Designing a minibinder for Onchocerca volvulus glutathione S-transferase 1

A histidine, able both to stack against side chains and to form hydrogen bonds, stands on a helix in the N-terminal domain of glutathione S-transferase 1 from Onchocerca volvulus. That domain is our target, and the binder is a helical miniprotein of 92 residues. Every structure and binding effect described here is computed, not measured.

Target sequence: EKYTLTYFNGRGRAEVIRLLFALANVSYEDNRITRDEWKYLKPRTPFGHVPMLNVSGNVLGESHAIELLLGGRFGLLG

Starting binder: GDEELERALEFNRAHIAARKALVSGSPERRRAFLNLARLGKKRGFSVEEVVLKHLEAAAEAKFGDDEEARERFIREHREALEEVFEEVEREN

Predicted structure:
């Protein structure tokens, strides 16, 4: 199953998500975007904000929803 | 599997409705955020954390690195939703 995370290059709301992938040793595409790229991408997104996780074509937008999915799938819910 | 994804997608639909309701007005905003907060609570998140993370994402998208504008946006919307927080926190 293919995972693509879209967020800015830096700390923030994607930090826990990146940690979950690292702890589970699961491969993913870490799509780090710039503010200029976000300016053009934003109107084409279902949420109008990041982070976003594409799971084999299904897009999740809110960090809690992404963390819920990954924590459940990876057995890391605490 | 598929059930975990469906639950996450349901949570995302609640977030989309809440985002749309930020521009719609008081009654619709209240209903959307009640639904979002209840779903978050059922999934083990604190009500305040779910709503504040939503507002933080919206503020970042709108104001970028302008920390003062982001904080004002979050504060004003949190104040407008205070009754929602209290109502959901008191539910079993």
């Amino acid at each position: 199953e293919k995972y693509t995370l879209t967020y800015f290059n830096g700390r923030g709301r994607a930090e826990v998500i990146r940690l979950l992938f690292a702890l589970a040793n699961v491969s993913y595409e870490d799509n780090r975007i710039t503010r200029d790229e976000w300016k053009y991408l934003k109107p084409r997104t279902p949420f109008g904000h990041v982070p976003m996780l594409n799971v084999s074509g299904n897009v999740l937008g809110e960090s809690h929803a992404i963390e819920l999915l990954l924590g459940g799938r990876f057995g890391l819910l605490g | 599997g598929d059930e975990e994804l469906e639950r996450a997608l349901e949570f995302n639909r609640a977030h989309i409705a809440a985002r749309k309701a930020l521009v719609s007005g008081s009654p619709e905003r209240r209903r959307a955020f009640l639904n979002l907060a209840r779903l978050g609570k059922k999934r083990g998140f604190s009500v305040e954390e779910v709503v504040l993370k939503h507002l933080e994402a919206a503020a970042e998208a709108k104001f970028g690195d302008d920390e003062e504008a982001r904080e004002r946006f979050i504060r004003e919307h949190r104040e407008a939703l205070e009754e929602v927080f209290e109502e959901v926190e008191r539910e079993n």

Each variant is built on the best design so far, called the parent, and is compared with it. Mutations always refer to the binder.

1. The starting design has no reliable modelled placement on the target, so its His15, in the first helix, has no assignable contacts. What does H15M do to affinity? Result: predicted affinity is about unchanged. The methionine does settle against target Phe47 and Glu62, but these contacts bring no clear advantage, and the starting design remains the parent.

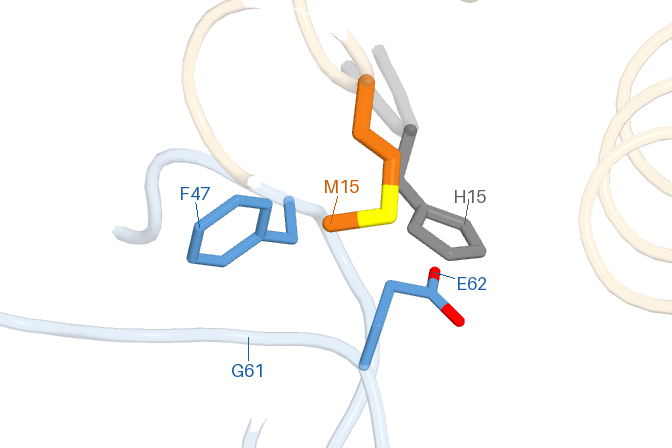
H15M beside target Phe47, Gly61 and Glu62, with the old side chain in gray, the new one in orange and target residues in blue. Throughout, dashed lines are the polar contacts of just the one model drawn; the description keeps to bonds found in a majority of the models.

2. E4K/L5D/R19F/A57R changes three residues in the binder's first helix and one in its third, none with a known partner. Does it compromise binding? Result: yes, predicted binding is weaker, and the variant is dropped. It has no trustworthy placement either, so contacts cannot explain the loss or single out a mutation.

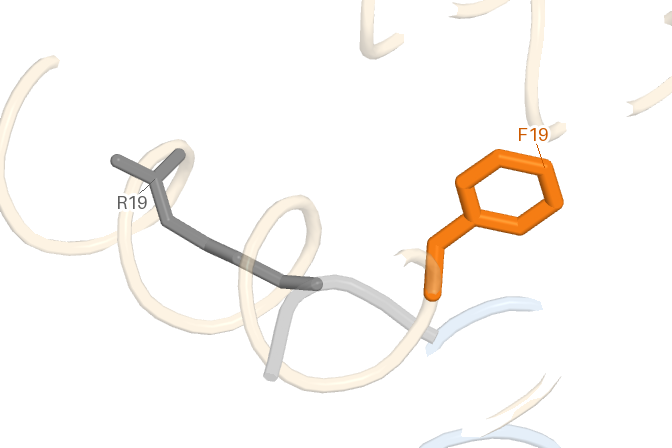
R19F, with the old binder overlaid on the new pose and no target residue near enough to draw.

3. Binder Lys62 lies in the third helix, with no contacts established. Does K62Y improve or worsen binding? Result: neither; it looks neutral in the prediction. How the binder sits is still uncertain with the aromatic side chain, and lysine stays.

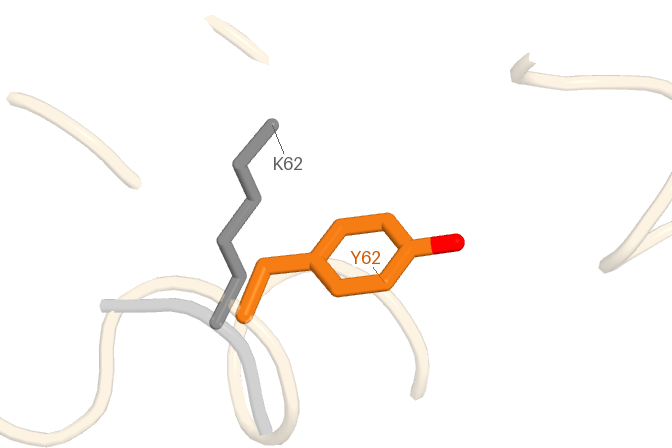
K62Y, with the old binder superimposed on the new pose and no target residue within drawing distance.

4. Binder Glu60, on the same helix, also lacks a defined partner. What does E60Y do to affinity? Result: it leaves computed affinity about where it was. Trading the acid for a ring does not resolve the binder's placement, and the parent is kept.

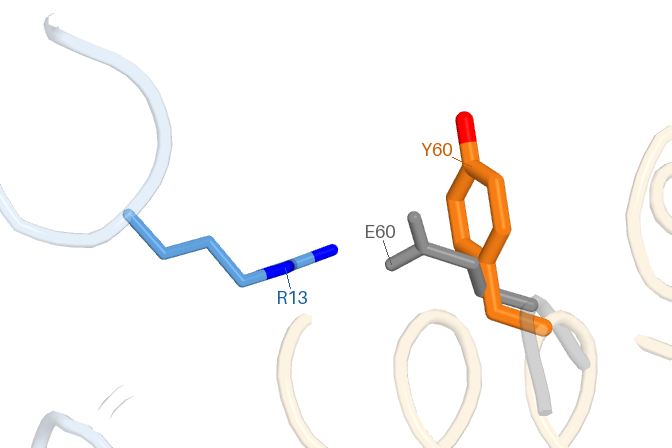
E60Y near target Arg13, with the old binder overlaid on the new pose.

5. Binder Lys53 is a long, positive side chain on the third helix, again without assignable contacts. Does K53H compromise binding? Result: it doesn't; it strengthens predicted binding, and this variant becomes the parent. The binder now takes a definite position, with its His53 against target His64. The compact ring may fit there better than lysine, and shedding a positive charge near target Arg13 may also help.

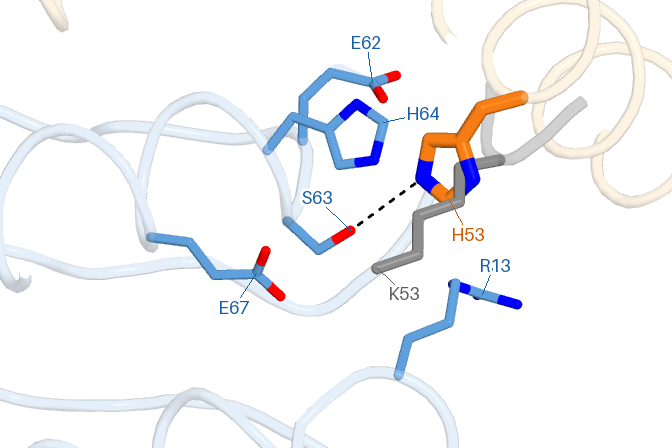
K53H with target Arg13, Glu62, Ser63, His64 and Glu67.

6. In the binder's first helix, Glu4 rests on target Gly72 and Arg73, Leu5 on target Leu69, and Leu9 on target Leu60. Binder Phe45, in a loop, meets target His64. Does E4H/L5Q/L9N/F45N improve or worsen binding? Result: it worsens predicted binding and is set aside. Binder His4, Gln5 and Asn9 form hydrogen bonds to the target's Gly72 backbone, Arg73 and Asn58, respectively. However, binder Asn45 only grazes target His64, and binder Arg19 loses its bond to the target's Phe47 backbone. The new polar contacts probably fail to repay the loss of hydrophobic packing, though no single mutation can be blamed.

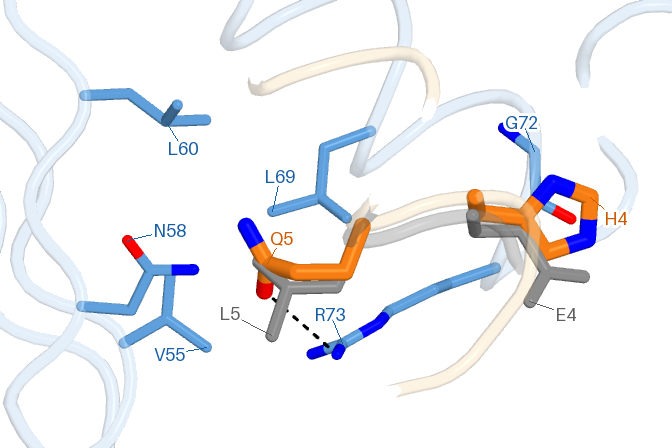
L5Q and E4H with target Asn58, Leu60, Leu69, Gly72 and Arg73.

7. In the present parent, binder His15 lies against target Glu62. What does H15M do to affinity in this setting? Result: modelled affinity is essentially unchanged, so histidine stays. Methionine reaches target Glu62, His64 and Ala65, while binder Phe11 leaves target Ala65 and binder Arg19 gives up its bond to the target's Phe47 backbone. The gains and losses may simply cancel.

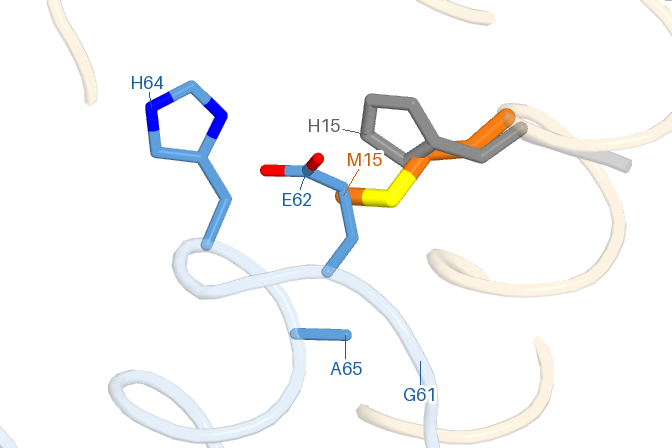
H15M with target Gly61, Glu62, His64 and Ala65.

8. Binder Asn12, in the first helix, touches target Phe47, Leu60 and Gly61, and hydrogen-bonds to that glycine's backbone. Does N12D compromise binding? Result: it doesn't; predicted binding is far stronger, and the mutation is carried forward. Aspartate bonds to the backbone of target Gly61 and Glu62 and nestles against target Leu60, Glu62 and Ala65. The binder's own Arg13 also gains a bond to the backbone of target Val59. A carboxylate is a good acceptor for backbone NH groups, which may explain why it suits this target loop.

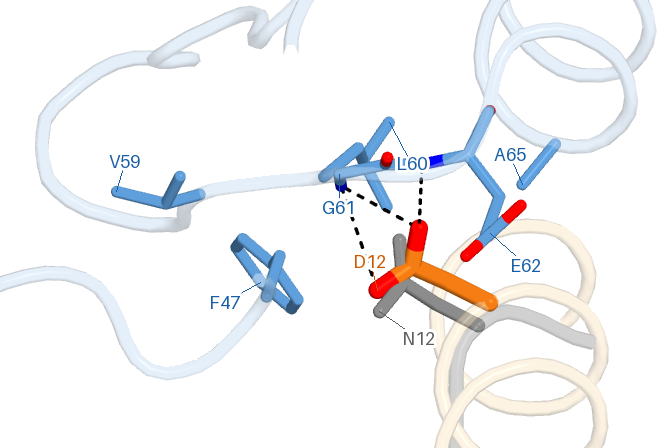
N12D with target Phe47, Val59, Leu60, Gly61, Glu62 and Ala65.

9. Binder Asp12 holds that loop, while binder Arg7 merely brushes target Leu68. Glu48 and Phe85, in the binder's third and fourth helices, make no lasting target contact. Does R7K/D12Q/E48R/F85I improve or worsen binding? Result: it improves predicted binding, and all four mutations pass into the parent. Binder Gln12 leans on target Phe47 and keeps the backbone bond to target Gly61, but not to Glu62. The other three positions engage the target no more than before. Elsewhere, binder His53 gains packing against target Arg13 and His64, and binder Glu60 forms a salt bridge with that arginine. A better seated third helix could account for the gain, but the credit belongs to the set.

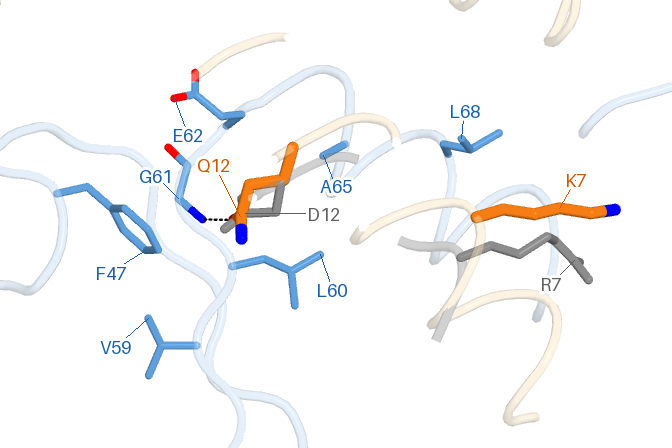
D12Q and R7K with target Phe47, Leu60, Gly61, Glu62 and Leu68.

10. Binder Ala8, in the first helix, sits against target Leu69. What does A8V do to affinity? Result: it lowers predicted affinity sharply, and alanine is retained. Valine touches target Leu60, Ala65, Leu68 and Leu69, but binder Glu4 loses target Gly72 and Arg73, and binder Leu5 loses target Leu69. The branched side chain probably acts as a wedge, lifting the start of the helix away. More contact at one position need not make a better interface.

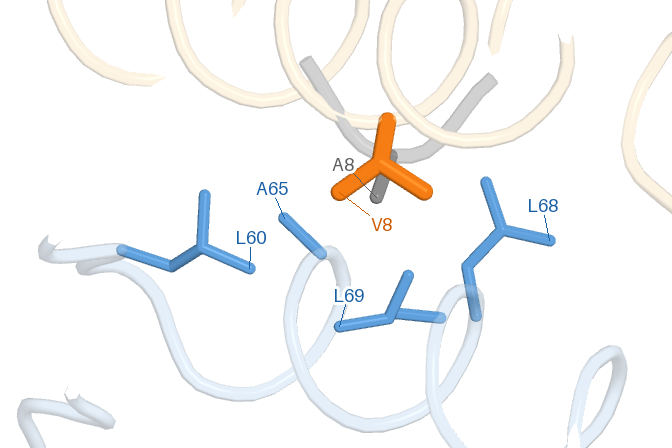
A8V with target Leu60, Ala65, Leu68 and Leu69.

11. Binder His15 now touches target Glu62 and His64, and Arg43, in the binder's second helix, lies on target Leu68. Does H15Q/R43Y compromise binding? Result: yes, binding is predicted to suffer, and the parent stands. Binder Tyr43 still meets target Leu68, and binder Gln15 keeps only target Glu62. Despite new hydrogen bonds elsewhere, binder Arg19 lets go of target His49, and binder Phe11 of target Ala65. Those losses may explain the decline, and either mutation could be responsible.

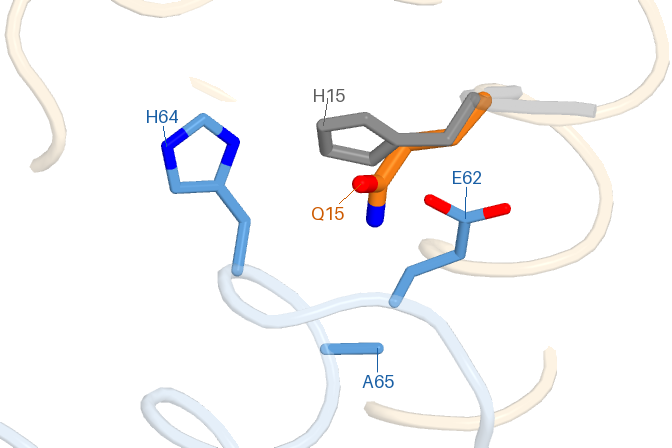
H15Q with target Glu62, His64 and Ala65.

12. Gly1, at the binder's tip, hardly reaches target Arg73. Binder His53 lies against target Arg13 and His64 and hydrogen-bonds to the latter. Does G1S/H53D improve or worsen binding? Result: it improves computed binding slightly, enough to make a new parent. Serine stays as peripheral as glycine was. Binder Asp53 keeps the bond and packing with target His64, while binder His15 slips off that residue. A negative charge may be welcome near target Arg13, but the two mutations are not tested apart.

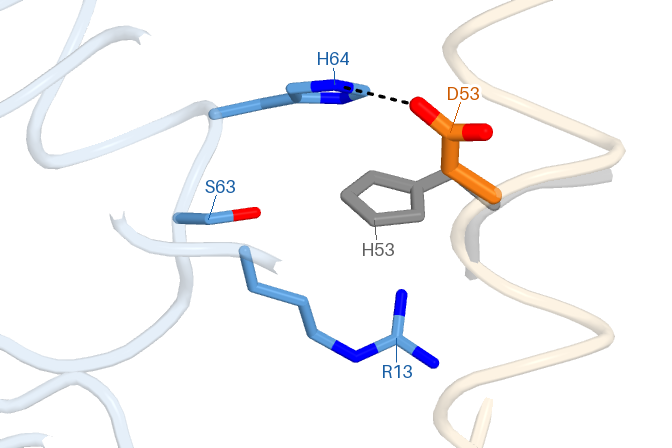
H53D with target Arg13, Ser63 and His64.

13. Binder Asp53 bonds to target His64, and binder Ala57, a helical turn along, just skims target Arg13. What does D53T/A57E do to affinity? Result: it lowers predicted affinity, so neither mutation is kept. Threonine touches target His64 without the hydrogen bond. Binder Glu57 gains a salt bridge to target Arg13 and a hydrogen bond to target Ser63, but comes close to the negative charge of target Glu62. That repulsion, the lost bond, or both may outweigh the gains.

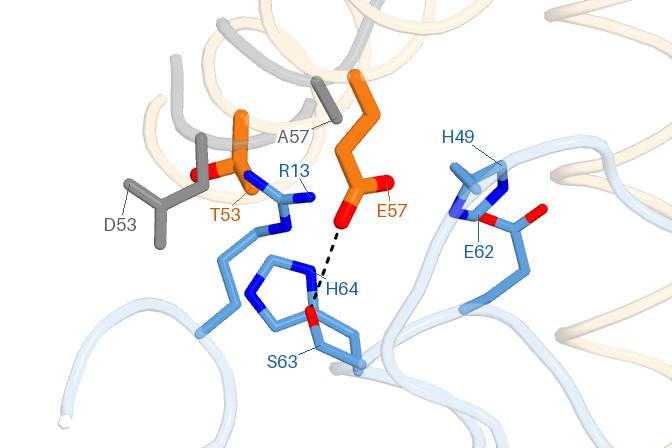
A57E and D53T with target Arg13, His49, Glu62, Ser63 and His64.

14. Binder Ile16, in the first helix, rests on target Phe47. Does I16Y compromise binding? Result: no, predicted binding is intact, though not clearly better, so isoleucine stays. Tyrosine meets the same phenylalanine, with some packing gained and lost elsewhere. This spot seems to accept either an aliphatic or an aromatic surface.

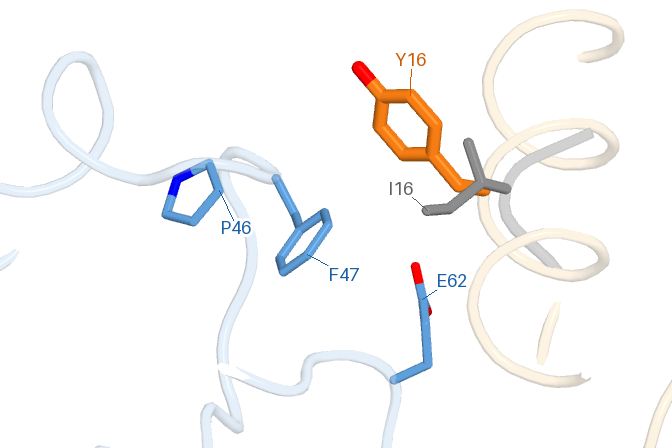
I16Y with target Pro46, Phe47 and Glu62.

The best design overall is variant 12, which differs from the start by G1S/R7K/N12Q/E48R/K53D/F85I. It is predicted to bind far better than the start, and its interface is modelled with confidence.

Final binder: SDEELEKALEFQRAHIAARKALVSGSPERRRAFLNLARLGKKRGFSVREVVLDHLEAAAEAKFGDDEEARERFIREHREALEEVIEEVEREN

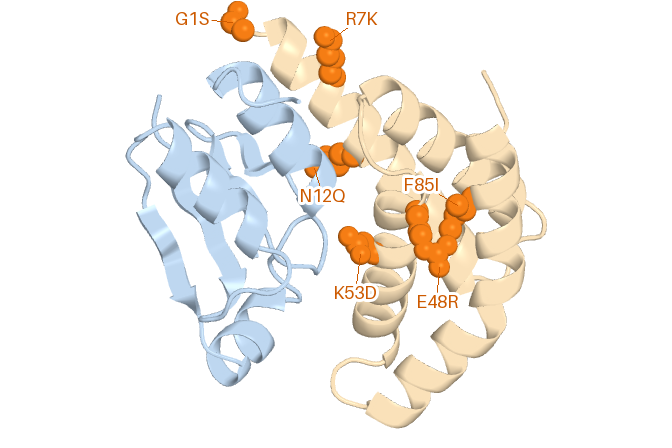
The whole final complex, with the target in pale blue, the binder in pale orange and side chains that differ from the start as orange spheres.

For this target, the predictions favor a first helix that lies close to the surface, with a small alanine at binder position 8 and a hydrogen-bonding side chain at position 12 facing the backbone around target Gly61. Aspartate there is a large predicted gain over asparagine, while glutamine is supported only in combination. Hydrophobic residues surround this anchor: binder Leu5, Leu9, Phe11 and Ile16 cover target Leu69, Leu60, Leu68 and Phe47, respectively.

Target His64 is the other focus, met by binder Phe11, Phe45, Val50 and Asp53. At binder position 53, the favored designs carry histidine or aspartate, both able to hydrogen-bond to it, in place of lysine. Salt bridges from binder Arg19, Glu60 and Asp65 to target Glu62, Arg13 and Arg35, respectively, add to the modelled interface.

The predictions argue most clearly against valine's extra bulk at binder position 8. With less certainty, because the mutations come in groups, they also disfavor making the hydrophobic contacts polar, pairing H15Q with R43Y, and placing an acid near target Glu62 while giving up the hydrogen bond to target His64.